The target was a blue (type 1) copper domain-containing protein from Pseudomonadota.

Target sequence: MRGTFRLNWERAVRDRGLLFLLAGALSMPAEAMAATYVVVIEQMRFEPPALTVTRGDRVVWVNKDLFPHTATADKKSFDSHDISPDASWSYVARDAGSYAYSCTLHPTMHAILNVR

Starting binder sequence: QSFSKEELLKIQKNHQEELAAIRNFRANGKTGFSSPNAKQAEAKLAKMSEAELKESAEIMEEQLREVAKQIQ

Here is the predicted structure of the unmutated complex.
């Protein structure tokens, strides 16, 4: 199962030395260590079908399927519109909550995005 | 998310067309689509084994049955 990809904490740690040289103009809040996650759309599935991220993280839906798909929250808090085959859509998770979503073209396709 | 009957009928038609594309490719090596994406879809289908093509058709057949239940 290859639906999740996270840019990790180690990259942020290696860069901390420069932060002290820039401390007069910048701080390094927890949100500056945001990760990127990938949801792969393939075989009429969202992979992973449940994903937990932190506020400020980025989620990228990559459509590797034959057909257009959408990532559309049930309450419309996000909506990718059509993601063409081999295209992607990026969303920054700003508000904590649990967001059930589906493909509006293929309503049996369901997933959940949890944002802490 | 709920869908109106009219929306479900459009979804059903779309599923039927998608299933037909998979079946046409299995039989003839072509989806039967003339759209700008026709070559791209056929290239992706060509990388799939017969078992994967069969599974994709079965997945779509099940989705059609679920949509049909909701229309009734």
């Amino acid at each position: 199962m290859r639906g999740t990809f996270r840019l990790n904490w180690e990259r942020a740690v290696r860069d901390r030395g420069l932060l002290f040289l820039l401390a007069g103009a910048l701080s390094m809040p927890a949100e500056a260590m945001a990760a990127t996650y990938v949801v792969v759309i393939e075989q009429m599935r969202f992979e992973p079908p449940a994903l937990t991220v932190t506020r400020g993280d980025r989620v990228v839906w990559v459509n590797k399927d034959l057909f257009p798909h959408t990532a559309t929250a049930d309450k419309k808090s996000f909506d990718s519109h059509d993601i063409s085959p081999d295209a992607s859509w990026s969303y920054v998770a700003r508000d904590a909550g649990s967001y059930a979503y589906s493909c509006t073209l293929h309503p049996t396709m369901h997933a959940i995005l949890n944002v802490r | 998310q709920s869908f109106s009957k009219e929306e479900l009928l459009k979804i059903q038609k779309n599923h039927q067309e998608e299933l037909a594309a998979i079946r046409n490719f299995r039989a003839n090596g072509k989806t039967g689509f003339s759209s700008p994406n026709a070559k791209q879809a056929e290239a992706k289908l060509a990388k799939m084994s017969e078992a994967e093509l069969k599974e994709s058709a079965e997945i779509m057949e099940e989705q059609l049955r679920e949509v049909a239940k909701q229309i009734q």

Every structure and binding outcome described here was predicted by computation rather than measured.

The first candidate, Ile11Trp + Lys44Asn, was predicted to be a worse binder than the starting design, which remained the working design. Binder Ile11 had rested on target Pro107, and binder Lys44 had formed a salt bridge with target Asp86. The variant docked differently, with its tryptophan against target Met44, Asp65, Leu66 and Phe67, and its asparagine hydrogen-bonded to the target's Pro107 backbone. Added bulk, lost charge or both may have unseated the original arrangement.

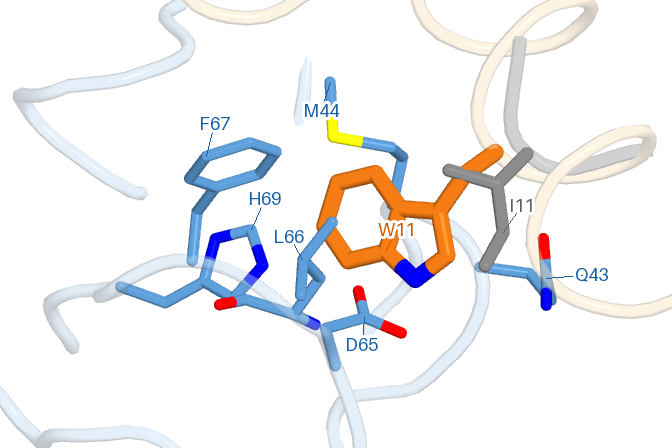
Ile11Trp near target Met44, Leu66 and Phe67, with the old binder overlaid on the new pose, the old side chain gray, the new one orange and target residues blue. In every panel, a dashed line is a polar contact in that particular model; the text follows the consensus of the predictions, so the two can differ.

With Met60Trp in the sequence, predicted affinity was far lower, and the change was set aside. The methionine, in the binder's third helix, had lain against target Met44. The variant could not be placed reliably, so its contacts offered no explanation.

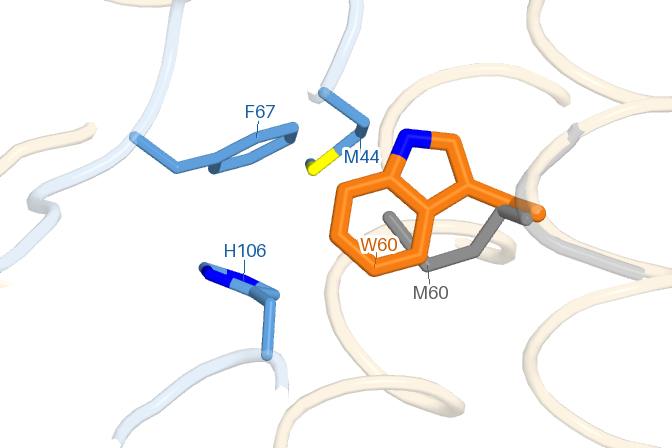
Met60Trp overlaid on the earlier pose, beside target Met44, Phe67 and His106.

The binder bearing Glu18Tyr fell far short of the working design in the predictions. From the first helix, the glutamate had touched target Phe67 and hydrogen-bonded to target His106. No dependable pose emerged with tyrosine, suggesting that a large neutral ring could not stand in for the carboxylate.

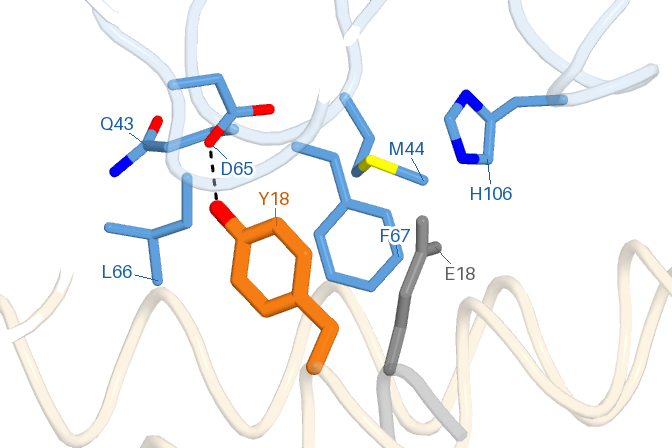
Glu18Tyr with target Leu66, Phe67 and His106.

His15Ser + Gln40Trp was expected to leave binding about unchanged and was not kept. Binder Ser15 only grazed target His106, where histidine had packed. In the second helix, Trp40 traded hydrogen bonds to target Pro85 and Asp86 for broader packing that reached target Asp65 and Leu66. The gains and losses may have cancelled.

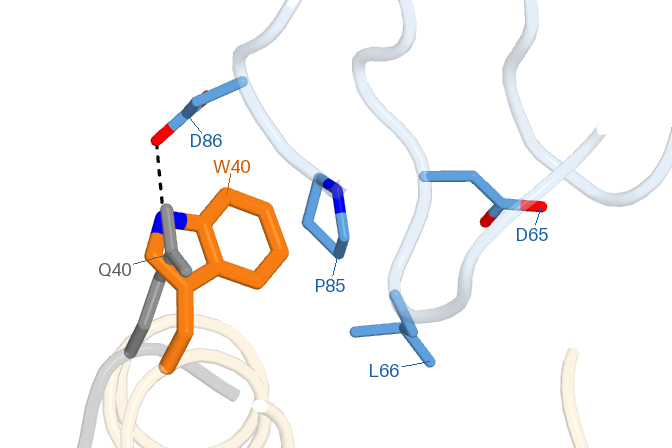
Gln40Trp with target Asp65, Leu66, Pro85 and Asp86.

The Ser56Ala + Gln70Met variant was modelled as associating with the target far more readily, and it became the working design. Neither original residue, both in the third helix, had made steady contact. Binder Met70 now lay on target Pro107, while Ala56 brushed target Leu66. Methionine suits the nonpolar proline ring and alanine favors helices, so either change could have contributed.

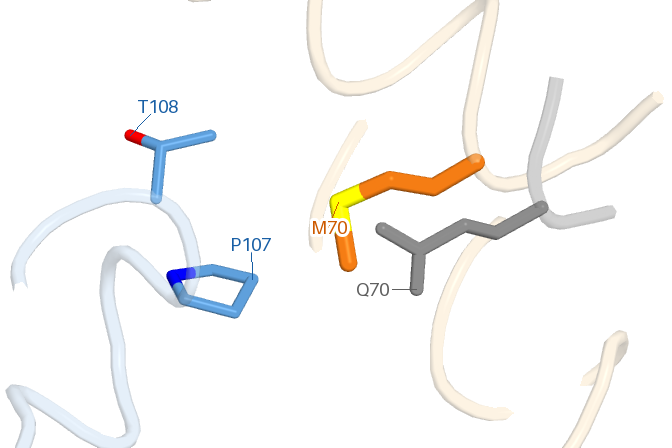
Gln70Met with target Pro107 and Thr108.

Gln40Glu + Met48Lys was predicted to give a far worse binder than this new working design. Binder position 40 lost its contact with target Pro85, and loop position 48 still met target Leu66, but with a charged side chain. Packing by the binder's Glu18, Lys44 and Met60 also diminished. Placing charges beside nonpolar target residues was a plausible cause.

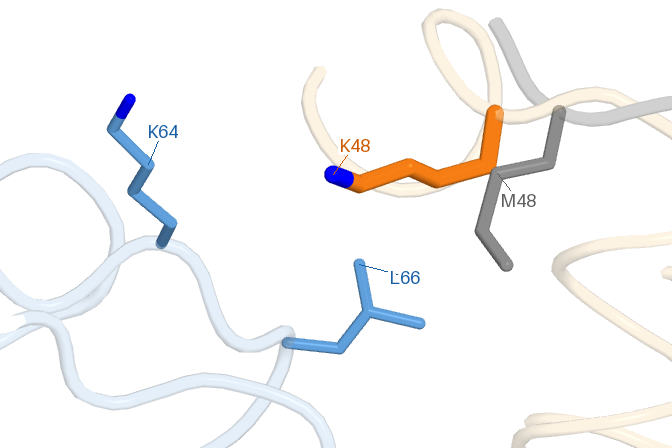
Met48Lys with target Lys64 and Leu66.

Once Ile59Ser + Gln63Val was introduced, computed affinity dropped steeply. Both original third-helix residues had pressed against target Met44, with the isoleucine also reaching target Gln43 and the glutamine hydrogen-bonding to target Thr108. The candidate had no reliable pose, perhaps because it gave up nonpolar coverage and a hydrogen bond together.

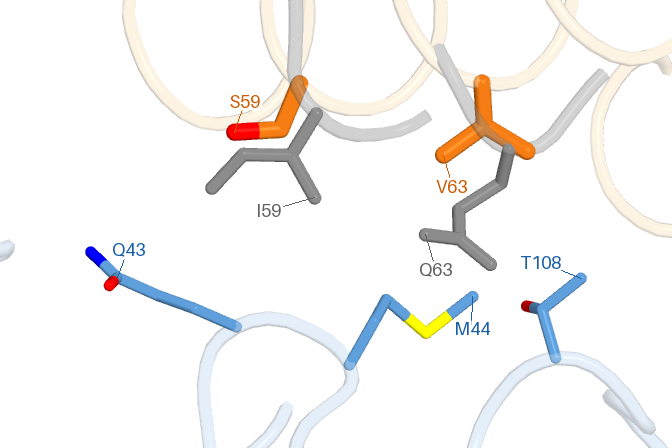
Ile59Ser + Gln63Val with target Gln43, Met44 and Thr108.

The binder bearing His15Met outperformed the working design in the predictions and replaced it. Like histidine, this first-helix methionine sat against target His106. Elsewhere, binder Gln1 gained a backbone hydrogen bond to target Asp74, and binder Val67 reached target Pro107. The flexible, nonpolar side chain may have fitted the target's histidine ring more closely.

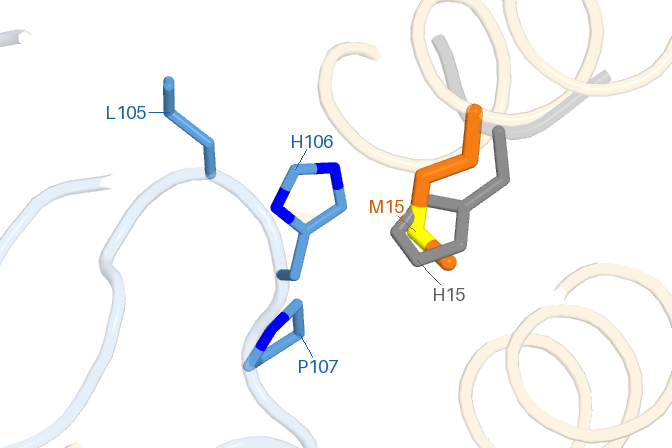
His15Met with target Leu105, His106 and Pro107.

Ser2Asn + Met60Trp was expected to strengthen binding, and both changes were carried forward. Binder position 2 made no steady contact in either form, although neighboring Gln1 gained hydrogen bonds. Binder Met60 had by now touched target Met44 and Phe67, and the broader tryptophan added target Leu66. Met60Trp alone had fared very poorly in the starting design, so its effect apparently depended on Asn2, the changes already adopted, or both.

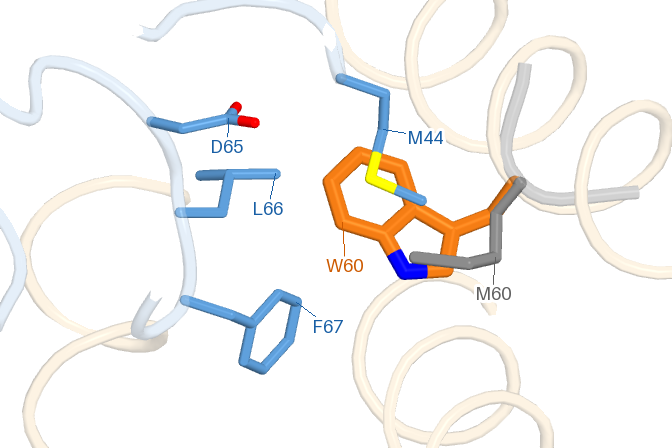
Met60Trp with target Met44, Leu66 and Phe67.

The Asn14Tyr + Val67Leu variant was predicted to be about as good a binder as the working design, which stayed in place. Binder Tyr14 only skimmed target Pro68, Leu105 and His106, where asparagine had made no steady contact. Leucine covered target Pro107 as valine had, consistent with a conservative exchange.

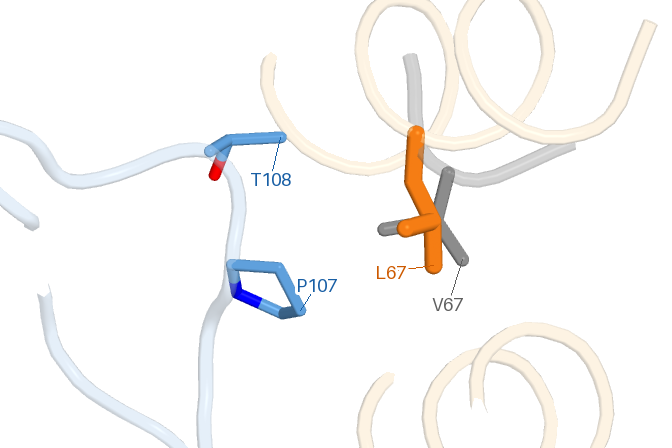
Val67Leu with target Pro107 and Thr108.

With Ile11Met + Ala41Arg in the sequence, modelled affinity was lower. Binder position 11 extended its reach from target Pro107 to Thr104, Leu105 and His106, and position 41 stayed on target Phe67, while binder Gln1 lost hydrogen bonds. A charge beside the phenyl ring or methionine's greater flexibility may have outweighed the wider contact.

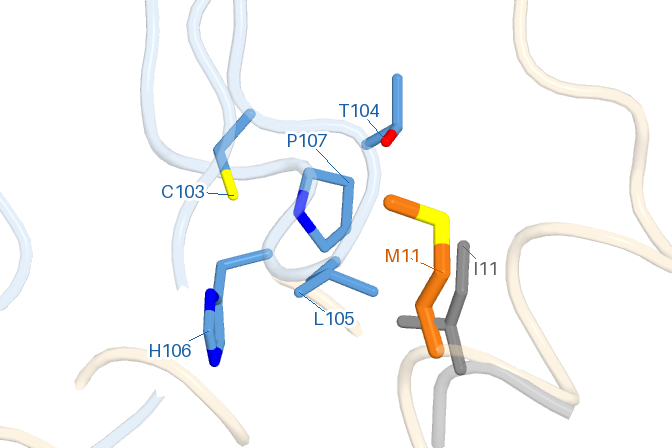
Ile11Met with target Thr104, Leu105, His106 and Pro107.

The binder bearing Lys44Glu + Gln63Ile was computed to underperform the working design by a wide margin. At binder position 44, the salt bridge to target Asp86 gave way to two nearby negative charges. Binder Ile63 still touched target Met44 and Thr108 but lacked glutamine's hydrogen bond. Either loss could have mattered, and a new bridge from binder Lys47 to target Asp86 did not rescue the candidate.

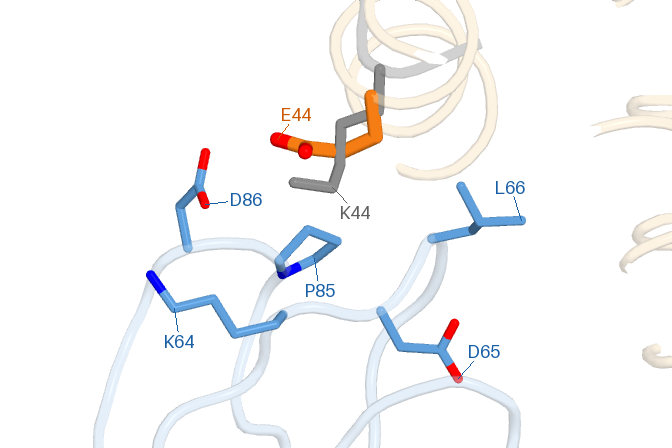
Lys44Glu with target Asp65, Leu66, Pro85 and Asp86.

Gln1His + Ile11Ser was expected to make little difference to binding and was not adopted. At the binder's tip, histidine kept a backbone hydrogen bond to target Asp74 but lost glutamine's bonds to target Thr72, Ala73, Lys76 and Ser102. Serine still touched target Pro107, suggesting that binder position 11 needed little bulk.

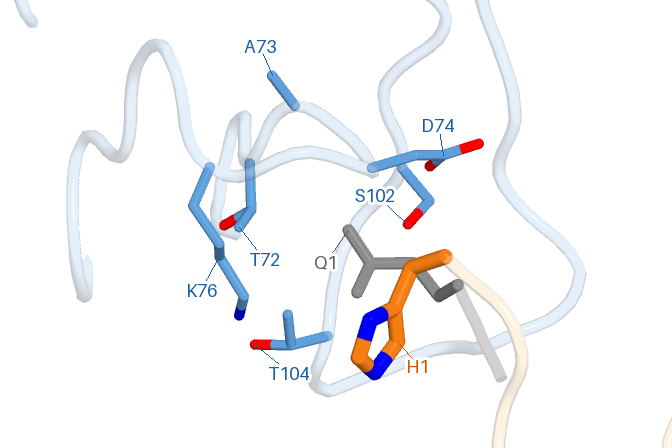
Gln1His with target Thr72, Ala73, Asp74, Lys76 and Ser102.

The Gln1Ala variant was predicted to associate about as readily as the working design, which was retained. Of the glutamine's hydrogen bonds, only the backbone bond to target Asp74 survived. This single change implied that the side chain's network added little, as often happens at flexible ends where water competes for the same partners.

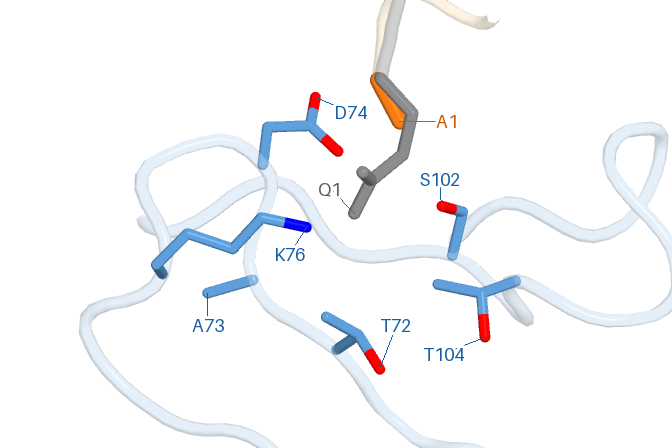
Gln1Ala with target Thr72, Ala73, Asp74, Lys76 and Ser102.

Asn37Glu + Ala41Ile gave a binder modelled as roughly equal to the working design, and neither change was kept. In the second helix, position 37 let go of target Pro68, while isoleucine took over alanine's contact with target Phe67. The larger nonpolar residue seemed tolerated, at least in this pairing.

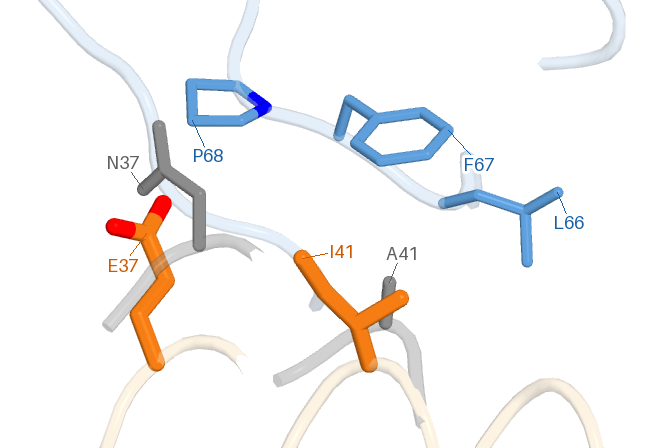
Asn37Glu + Ala41Ile with target Leu66, Phe67 and Pro68.

Once Glu18Lys + Gln40Asn was introduced, predicted affinity was far lower. Binder Lys18 stayed on target Phe67 but lost both the packing and the hydrogen bond with target His106, and the shorter Asn40 no longer reached target Pro85. The tyrosine result pointed to position 18, although this pair could not isolate it.

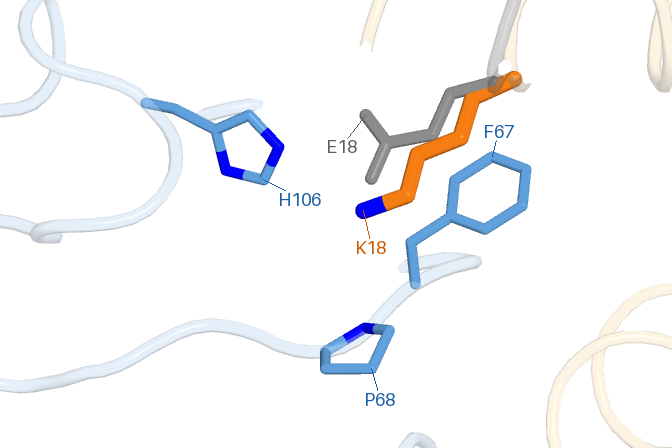
Glu18Lys with target Phe67, Pro68 and His106.

The binder bearing Glu18Arg + Ala56Leu trailed far behind the working design in the predictions. Arginine likewise kept target Phe67 and lost target His106, while leucine, like alanine, scarcely met target Leu66. Binder Ile22, Asn37 and Ala41 also lost contacts. Removal of the carboxylate, a good hydrogen-bond acceptor for histidine, was again the likelier cause.

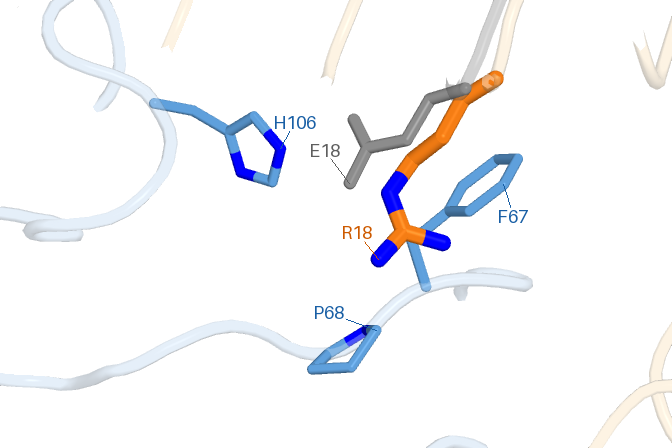
Glu18Arg with target Phe67, Pro68 and His106.

The best design overall carried Ser2Asn + His15Met + Ser56Ala + Met60Trp + Gln70Met. It was predicted to bind far better than the start, with a confidently modelled interface.

Final binder sequence: QNFSKEELLKIQKNMQEELAAIRNFRANGKTGFSSPNAKQAEAKLAKMSEAELKEAAEIWEEQLREVAKMIQ

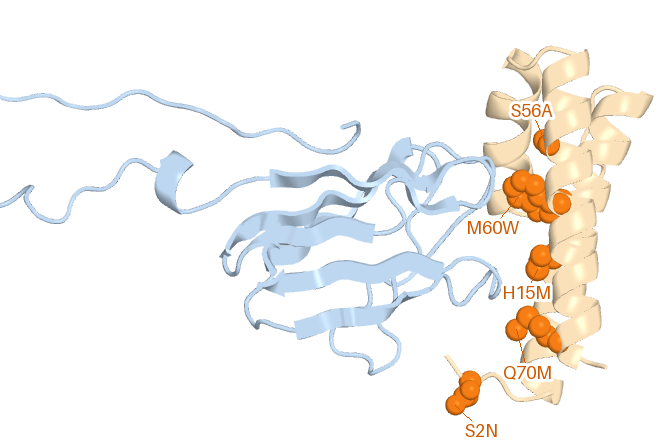
The final complex, with the target pale blue, the binder pale orange and the side chains that differ from the start as orange spheres.

The predictions favored a binder that covered the target's loops with nonpolar side chains: Ile59 and Trp60 on target Met44, Ile22 and Trp60 on target Leu66 and Phe67, Met15 on target His106, and Val67 and Met70 on target Pro107. Tryptophan at position 60 was favored only alongside the other adopted changes. Among polar contacts, the clearest preference was for binder Glu18 bonding to target His106. Paired changes also supported Lys44 opposite target Asp86 and Gln63 beside target Thr108, whereas the side chain at binder position 1 appeared dispensable.

The predictions disfavored aromatic or positive replacements at binder position 18. With less certainty, because the changes came in pairs, they also argued against losing the positive charge at 44, shrinking 59 to serine, placing tryptophan or methionine at 11, and adding charge at 40, 41 or 48, where the binder met nonpolar parts of the target.